Interviewer: The target is a stress-response A/B barrel domain-containing protein from Burkholderiales.
Target sequence: MIKHIVMWNIRGETADKKRVSALFVKSRFETLIGVIPGLTSLEVGLDTSGVDYACDVVLYTEFADQQALENYATHPEHLRVKQEIGDLRISRYQVDYPWDVAETVERAI
Starting nanobody, numbered sequentially from its first residue: QVQLQESGGGLVQAGGSLRLSCAASGSKLSSYETTWYRQAPGKQREWVATMLPGGGTVYASSVEGRFTLSRDNAKNTVYLQMNSLKPEDTAVYYCNLLKGTVSYWGQGTQVTVSS

In silico complex, binder last:
């Protein structure tokens, strides 16, 4: 399994406008649930910390394997979402890493 | 079954204004995201603006400050007020409703801005 985690700062002249835009980004990515092969988990979070070094939005995704992640990068539905939100993202930070699902399942019980 | 009807398109001189309507039947508009897209001949469909169910609005940078979304719940209609129109705003404008994975499209209304 591959975890693909992306964080953005979102354009907005006020906190209220940034929050509306962040909610829009969230809803656009949520349209990918169930339509991207090998995308096994998708969550979008909005920052509540308010610290100076926080990003505004996080995309948390899990993929079955590296091939699924690579296929996602060029999937037509993902490209549609990128086109809809591209203007709103003003900075990007990313971490990808493999994860052992078996350890996670035992710890959750 | 949800049905959408766009209206309010037409021919207008550059600098002019139009108001587009997206009227829905079969469900309450206020439970959906309402999005306007536009498509010019030979180009890909372009996102224009979205109203979230809570009433918050987001605009593409090319139209921000010129276009305004509003909603009339009694008429079950979303409006796109388009001011300071430019020839590059010429396109067929489409309304889309989205809730979760469920999506509905209108048939489009033509906007033509002459110089």
């Amino acid at each position: 399994m591959i975890k693909h985690i992306v964080m953005w700062n979102i354009r907005g002249e006020t906190a209220d406008k940034k929050r509306v835009s962040a909610l829009f980004v969230k809803s656009r990515f949520e349209t990918l649930i169930g339509v991207i092969p090998g995308l096994t988990s998708l969550e979008v979070g909005l920052d509540t910390s308010g610290v100076d070094y926080a990003c505004d939005v996080v995309l948390y995704t899990e993929f079955a394997d590296q091939q699924a992640l690579e296929n996602y990068a060029t999937h037509p539905e993902h490209l549609r979402v990128k086109q809809e939100i591209g203007d709103l993202r003003i900075s990007r930070y990313q971490v990808d890493y493999p994860w052992d699902v078996a350890e996670t399942v035992e710890r959750a019980i | 079954q949800v049905q959408l009807q766009e209206s309010g398109g037409g021919l207008v001189q550059a600098g002019g204004s139009l108001r587009l309507s997206c009227a829905a039947s079969g469900s309450k508009l206020s439970s959906y995201e309402t999005t306007w897209y536009r498509q010019a001949p030979g180009k890909q469909r372009e996102w224009v603006a979205t109203m979230l169910p809570g009433g918050g609005t987001v605009y593409a940078s090319s139209v921000e400050g010129r276009f305004t979304l509003s909603r009339d719940n009694a008429k079950n209609t979303v409006y796109l007020q388009m001011n300071s129109l430019k020839p590059e705003d010429t396109a067929v404008y489409y309304c889309n409703l989205l809730k979760g994975t469920v999506s509905y499209w209108g048939q489009g209304t033509q906007v033509t801005v002459s110089s």
Structures and outcomes here are all computed, not measured: each effect comes from comparing how a structure prediction model scores the interfaces. So, the first trial: does Glu33Arg, in CDR1, render the binder less effective at binding the target?

Designer: Yes, much less effective, by prediction. In the starting design, which is our first reference, Glu33 hydrogen-bonds to the target's Ser27 and forms a salt bridge with its Arg28. With arginine there, the model no longer settles on a clear way for the two proteins to dock. The likely reason is charge: the mutation swaps an attraction to Arg28 for a repulsion. The starting design stays the reference.

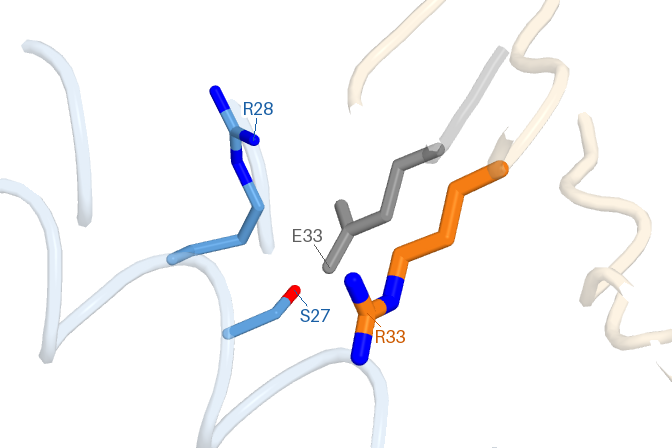
Glu33Arg beside the target's Ser27 and Arg28, with the old side chain in gray, the new one in orange and the target's residues in blue. The close-ups each come from a single predicted structure, whose polar contacts are dashed; the text goes by what most predictions agree on, which may be fewer bonds.

Interviewer: Next is Thr101Lys, in CDR3. Is it likely to make the binder stickier toward the target?

Designer: Yes, likely stickier, and the predicted gain is plain. Thr101 makes only slight contact with the target's Ile33. Lys101 packs against that residue and hydrogen-bonds to its backbone. My inference is that the longer side chain simply has more to offer: a nonpolar stretch to lie against isoleucine and a charged end that can hydrogen-bond. Thr101Lys is carried forward, so the reference now has lysine at 101.

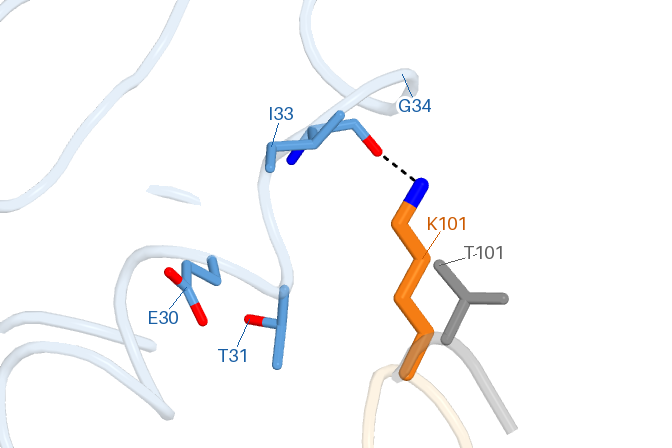
Thr101Lys near the target's Glu30, Thr31, Ile33 and Gly34.

Interviewer: Now a group: Thr50Ser/Thr57Ser/Val58Asn, all in CDR2, with Gly100Tyr in CDR3. I would appreciate it if you could let me know whether this combined substitution tends to improve or spoil binding to the target.

Designer: It tends to spoil it, badly, according to the model. In the reference, Val58 packs on the target's Val20, Ser21 and Leu88; Asn58 touches Phe24 instead. Ser50 still packs on Phe24, Ser57 still grazes Val20, and Tyr100 finds no lasting partner. A hydrogen bond from the binder's Ser61 to the target's Asp87 also disappears. A polar asparagine may suit that mostly nonpolar spot poorly, but the mutations came together, so none can be singled out. The reference is unchanged.

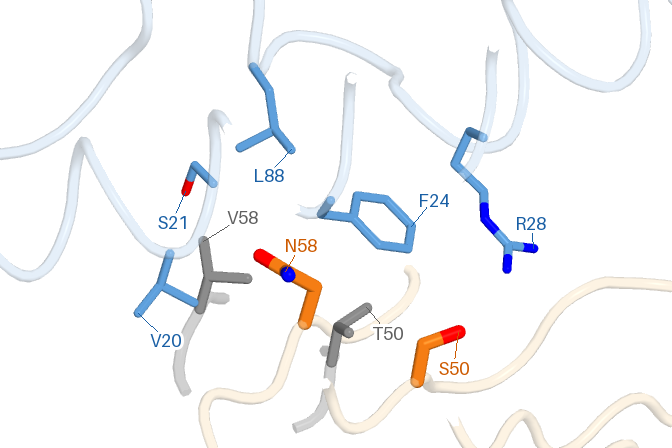
Val58Asn and Thr50Ser near the target's Val20, Ser21, Phe24, Arg28 and Leu88.

Interviewer: Back to position 33, this time with Glu33Phe. Real talk, is it bad news for binding?

Designer: No, it's neutral news: predicted binding stays about the same. Glu33 gives up its hydrogen bond to Ser27 and its salt bridge with Arg28. In return, Phe33 packs on the target's Leu23, Phe24 and Ser27. A plausible reading is that a large aromatic surface against nonpolar neighbors makes up for the lost polar contacts. With no clear gain, the reference keeps Glu33.

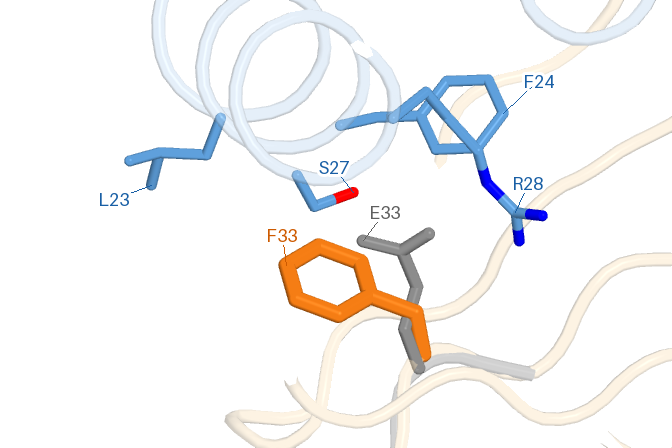
Glu33Phe beside the target's Leu23, Phe24, Ser27 and Arg28.

Interviewer: Val58Ala trims a side chain in CDR2. Does it render the binder less effective at binding the target?

Designer: Yes, far less effective in the model. Val58 packs on the target's Val20, Ser21 and Leu88, and with alanine in its place the predicted docking becomes unclear. Perhaps this version of the interface relies on valine's extra bulk, though with no clear arrangement to inspect, that is only a guess. Val58 stays in the reference.

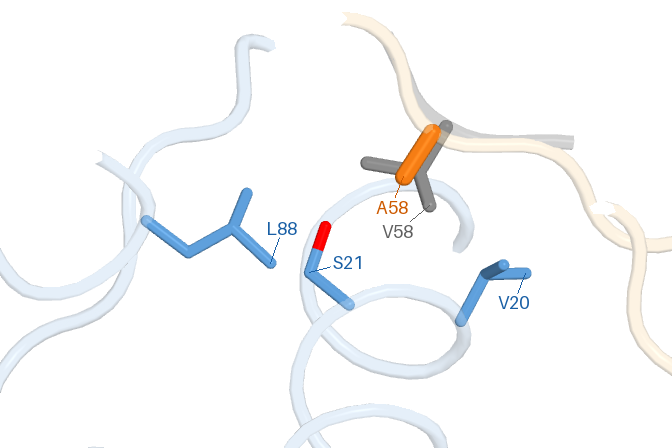
Val58Ala laid onto the reference's pose, near the target's Val20, Ser21 and Leu88.

Interviewer: Leu52Ile, also in CDR2, looks like a gentle swap. Is it likely to make the binder stickier toward the target?

Designer: No, likely much less sticky. Leu52 packs on the target's Val20, Leu23 and Phe24. Ile52 keeps the first two but loses Phe24, and the whole binder shifts on the target. The two side chains are equally large and nonpolar, so shape is the probable culprit: isoleucine branches closer to the backbone. The reference keeps Leu52.

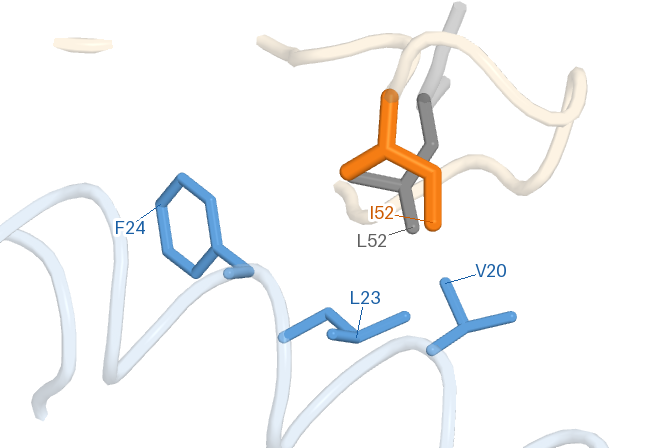
Leu52Ile against the target's Val20, Leu23 and Phe24.

Interviewer: On to CDR3 and Leu98Pro. I would appreciate it if you could let me know whether this substitution tends to improve or spoil binding to the target.

Designer: It tends to spoil it, and the predicted loss is large. Leu98 lies against the target's Ser27, Arg28 and Thr31, while Pro98 holds no steady contact at all. The pose moves, and Ser61 loses its hydrogen bond to the target's Asp87. Proline's side chain is compact and rigid, which may leave it unable to fill leucine's place. The reference does not change.

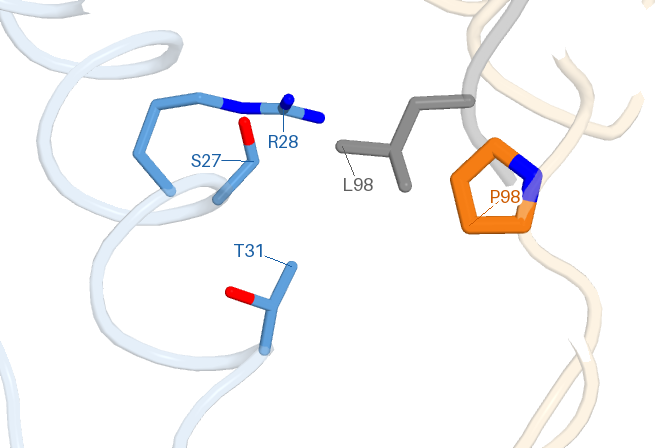
Leu98Pro near the target's Ser27, Arg28 and Thr31.

Interviewer: Another group: Leu52Asn/Tyr59Trp in CDR2 with Asn96Asp/Leu98Phe in CDR3. Real talk, is that bad news for binding?

Designer: Yes, predicted binding suffers heavily. In the reference, Leu52 packs on the target's Val20, Leu23 and Phe24, Tyr59 brushes Arg11, Asn96 hydrogen-bonds to Arg28, and Leu98 packs on Ser27, Arg28 and Thr31. The model offers no trustworthy arrangement for the replacements. Putting polar asparagine where leucine meets nonpolar residues could well hurt, but this trial can't separate that from the other mutations. The reference stands.

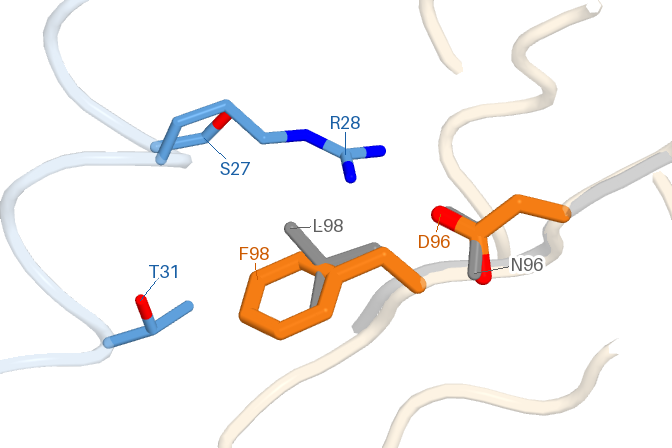
Leu98Phe and Asn96Asp laid onto the reference's pose, near the target's Ser27, Arg28 and Thr31.

Interviewer: Then Leu52Arg by itself. Does it render the binder less effective at binding the target?

Designer: Yes, far less effective, as modelled. Arg52 keeps none of leucine's packing on Val20, Leu23 and Phe24 and finds no steady replacement, and the binder settles in a shifted pose. The inference is straightforward: a long, charged side chain is a poor match for a nonpolar patch. Leu52 remains in the reference.

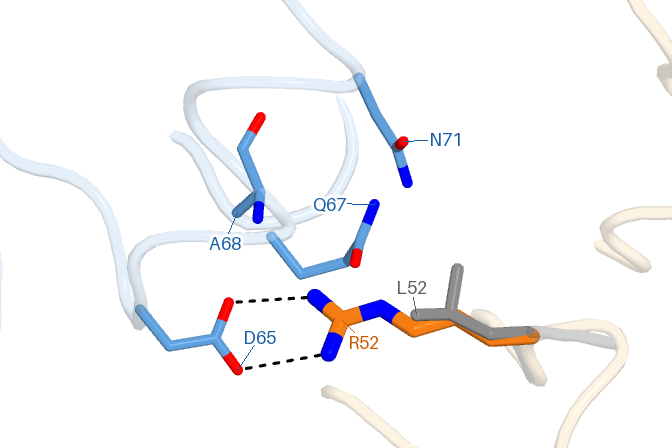
Leu52Arg in its new pose, with the old binder laid over it, near the target's Asp65, Gln67, Ala68 and Asn71.

Interviewer: Arginine again, now as Leu98Arg in CDR3. Is it likely to make the binder stickier toward the target?

Designer: No, likely less sticky; the predicted drop is plain, though not among the severest. Arg98 still packs on the target's Thr31, but it sits close to Arg28. Two positive charges side by side repel, which probably accounts for the loss. The reference keeps Leu98.

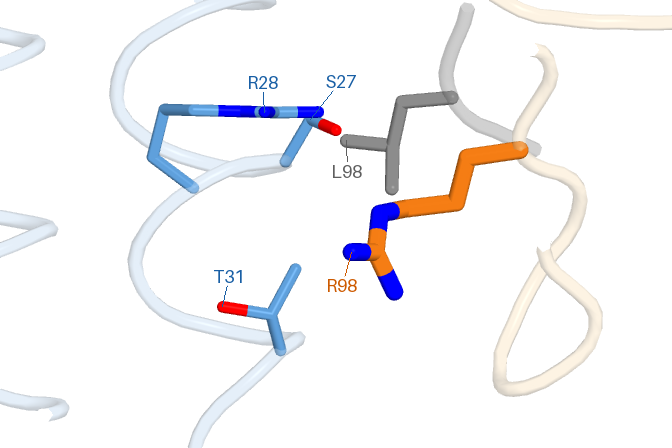
Leu98Arg beside the target's Ser27, Arg28 and Thr31.

Interviewer: A set within CDR2: Thr50Asp/Thr57Ile/Val58Ile/Tyr59His. I would appreciate it if you could let me know whether it tends to improve or spoil binding to the target.

Designer: It tends to spoil it, by a wide margin in the predictions. The binder docks differently. Asp50 trades Thr50's packing on Phe24 for a salt bridge with the target's Lys17. Ile58 keeps Val20 and Ser21 but swaps Leu88 for Phe24, while Ile57 and His59 make only slight contacts. So a new salt bridge doesn't rescue the group, and the contacts don't show which mutation does the damage. The reference is untouched.

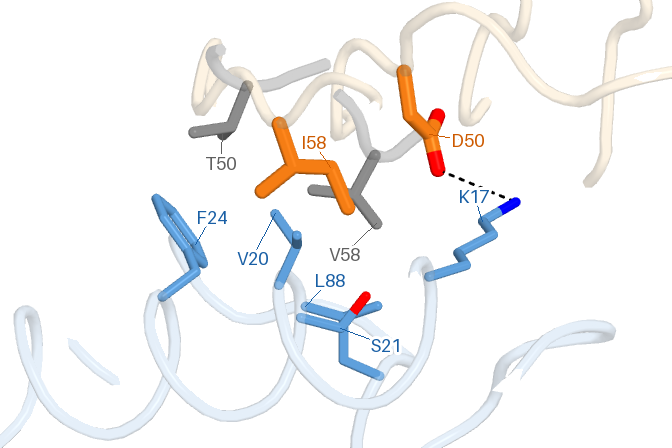
Val58Ile and Thr50Asp near the target's Lys17, Val20, Ser21, Phe24 and Leu88.

Interviewer: Tyr59Arg, at the far end of CDR2. Real talk, is it bad news for binding?

Designer: Yes, predicted binding suffers badly. That is striking, because Tyr59 has only a light touch on the target's Arg11 in the reference. With Arg59, no clear docking emerges. Bringing a positive charge near Arg11 may be part of the problem, but the contacts alone don't explain so large a loss. Tyr59 stays.

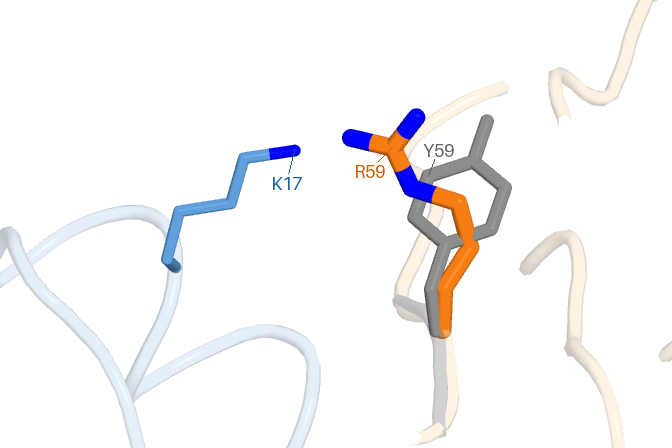
Tyr59Arg laid onto the reference's pose, near the target's Lys17.

Interviewer: Thr57Ser was part of an earlier group. On its own, does it render the binder less effective at binding the target?

Designer: No; about equally effective, by prediction. Thr57 only grazes the target's Val20, and Ser57 does the same. Serine is a slightly smaller side chain with the same hydroxyl group, so little changes. It also suggests that Thr57Ser is not what sinks that earlier group. The reference keeps Thr57.

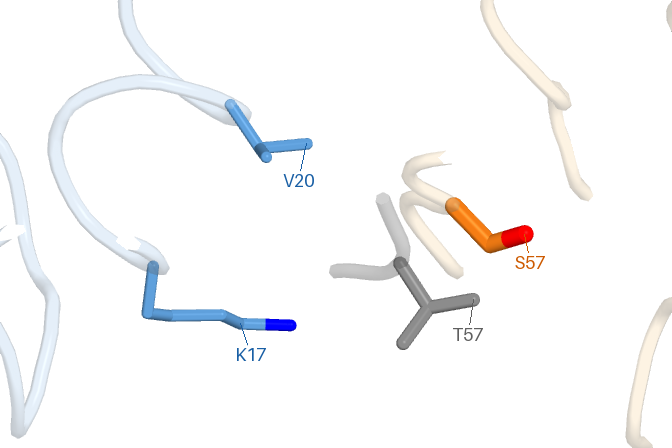
Thr57Ser near the target's Lys17 and Val20.

Interviewer: Now Glu33Phe/Thr35Ser in CDR1 with Leu98Met/Lys101Arg in CDR3. Is this combination likely to make the binder stickier toward the target?

Designer: Yes, likely stickier, with a plain predicted gain. Phe33 packs on the target's Phe24 and Ser27. Met98 reaches Phe24, Arg28 and Glu84, and Arg101 packs on Val35 rather than Ile33. Gly100 gains a hydrogen bond from its backbone to Arg28. There are costs: hydrogen bonds to Arg28 from Thr35 and Tyr37 vanish, as does some packing by Trp47 and Leu52. Glu33Phe was neutral alone, so the gain seems to depend on the other mutations, or on the combination. All four are carried into the new reference.

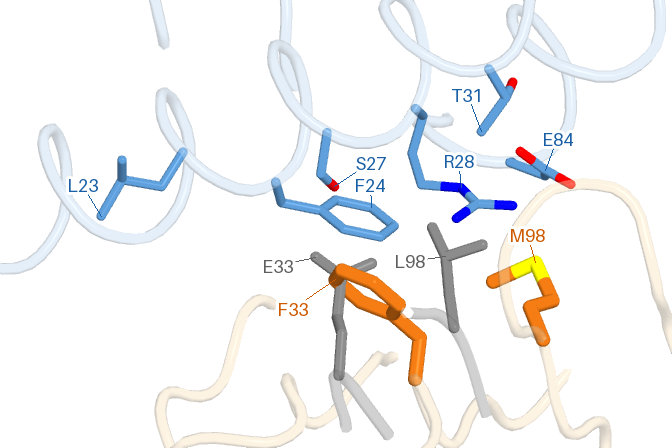
Glu33Phe and Leu98Met near the target's Leu23, Phe24, Ser27, Arg28, Thr31 and Glu84.

Interviewer: With that reference, what about reversing one piece, Phe33Glu? I would appreciate it if you could let me know whether it tends to improve or spoil binding to the target.

Designer: It tends to spoil it, and strongly, in the model. Glu33 recovers its hydrogen bond to Ser27 and salt bridge with Arg28, and Tyr37 regains contacts with Arg28 and Glu84. Lost are Phe33's packing on Phe24, Met98's on Glu84, Trp47's on Gly86 and Gly100's backbone hydrogen bond. On paper that looks like a fair exchange, so the contacts don't fully explain the size of the drop. It does suggest that Phe33 matters more in this reference than in the earlier one. Phe33 stays.

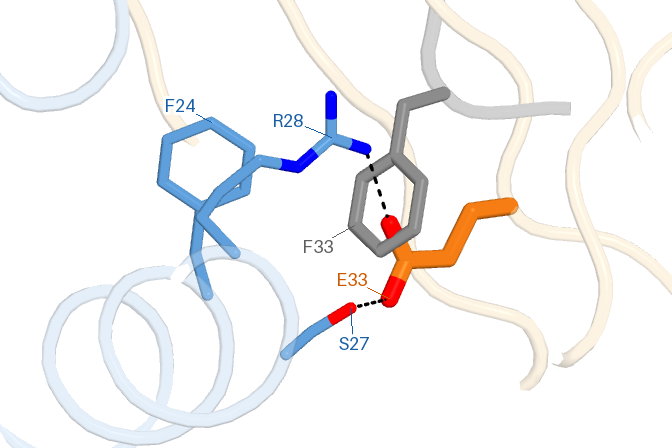
Phe33Glu beside the target's Phe24, Ser27 and Arg28.

Interviewer: Next, Phe33Arg/Leu52Gly/Gly56Arg/Gly100Ser, across all three CDRs. Real talk, is it bad news for binding?

Designer: Yes, predicted binding collapses, and no clear pose remains. The reference has Phe33 on Phe24 and Ser27, Leu52 on Val20 and Phe24, Gly56 just touching Val20, and Gly100's backbone hydrogen-bonded to Arg28. Glycine has no side chain to replace leucine's packing, and Arg33 would again bring positive charge toward Arg28. Either could contribute, but the group hides their shares. The reference holds.

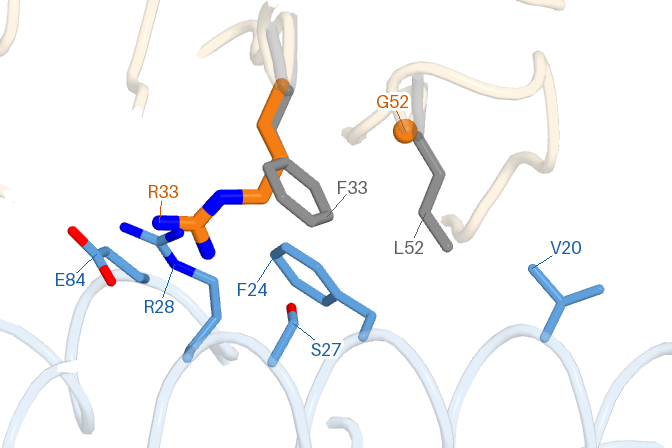
Phe33Arg and Leu52Gly laid onto the reference's pose, near the target's Val20, Phe24, Ser27, Arg28 and Glu84.

Interviewer: Val58Ala returns, now on the newer reference. Does it render the binder less effective at binding the target?

Designer: No, more effective this time, with a plain predicted gain. Ala58 keeps only the packing on Ser21, giving up Val20, Phe24 and Leu88. Meanwhile Trp47 packs on Phe24, and Tyr37 packs on Glu84 and hydrogen-bonds to its backbone. Leu52 loses its contact with Phe24. Perhaps the smaller side chain leaves room for those framework aromatics. The same mutation looked very harmful earlier, so its effect depends on the residues around it. Ala58 joins the reference.

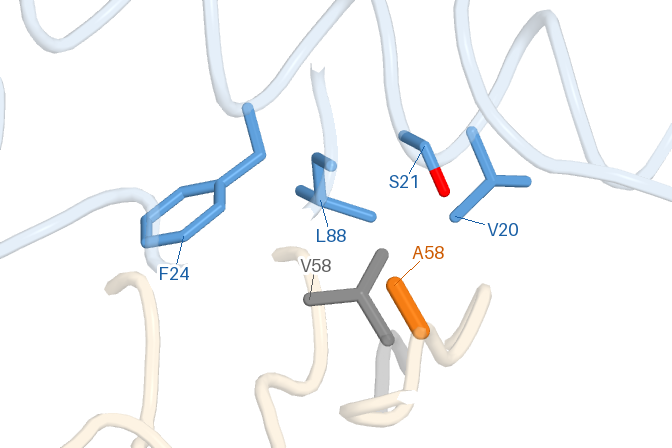
Val58Ala near the target's Val20, Ser21, Phe24 and Leu88.

Interviewer: And Thr57Leu/Ala58Asp in CDR2 with Met98Arg/Arg101Gln in CDR3. Is that likely to make the binder stickier toward the target?

Designer: No, likely far less sticky, with no dependable pose. In the reference, Thr57 grazes Val20, Ala58 packs on Ser21, Met98 packs on Phe24, Arg28 and Glu84, and Arg101 packs on Thr31 and Val35. Arg98 would again put like charge near Arg28, which fits the loss seen with Leu98Arg, but the other mutations may contribute too. The reference survives.

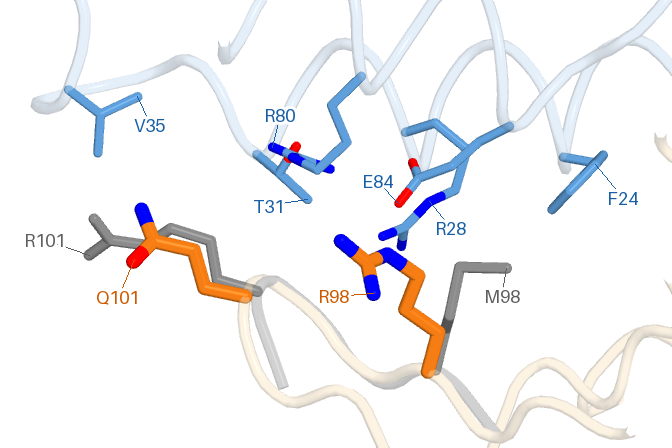
Met98Arg and Arg101Gln laid onto the reference's pose, near the target's Phe24, Arg28, Thr31, Val35, Arg80 and Glu84.

Interviewer: That was the last trial. Which design ends up on top?

Designer: The reference that came out of the second Val58Ala trial. It differs from the start by Glu33Phe/Thr35Ser/Val58Ala/Leu98Met/Thr101Arg and is predicted to bind far better, through a confidently modelled interface. Whether it really binds is unknown.
Final design: QVQLQESGGGLVQAGGSLRLSCAASGSKLSSYFTSWYRQAPGKQREWVATMLPGGGTAYASSVEGRFTLSRDNAKNTVYLQMNSLKPEDTAVYYCNLMKGRVSYWGQGTQVTVSS

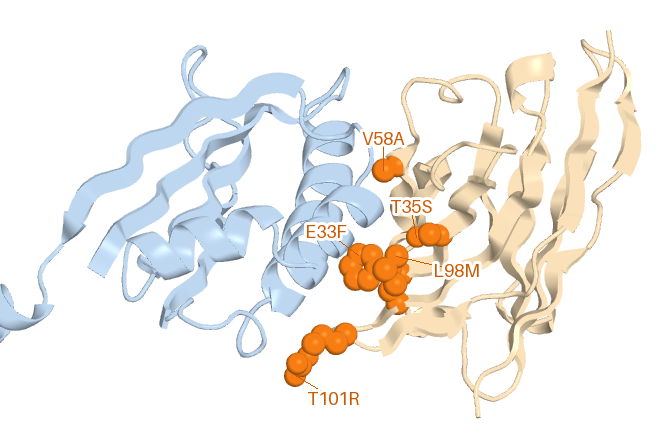
The whole final complex, with the target in pale blue, the binder in pale orange and the side chains that differ from the start as orange spheres.

Interviewer: So what does this target want from a binder?

Designer: The predictions favor nonpolar side chains over the helix that carries Val20, Leu23 and Phe24. Position 52 wants leucine: isoleucine and arginine each fare far worse alone, and asparagine and glycine appear only in failing groups. Position 33 favors phenylalanine in the final setting, although glutamate does as well in the earlier one. Position 98 suits leucine or methionine, not proline or arginine.

Position 58 depends on its surroundings: valine early, alanine later. Position 101 rewards a long, positively charged side chain. Lysine beats threonine directly, while arginine is only tested alongside other mutations. Tyr59 is best left alone, and position 57 tolerates serine.

The framework helps too. In the final model, Tyr37 and Trp47 pack on the target, Ser61 hydrogen-bonds to Asp87, and Glu64 forms a salt bridge with Arg11. None of these was mutated, so their importance is inferred from contacts alone.

What to avoid, above all, is positive charge facing Arg28, from position 33 or 98. Polar or charged replacements at 52 also look unwise. And a mutation that fails in one setting may deserve another look once its neighbors change, as Val58Ala shows.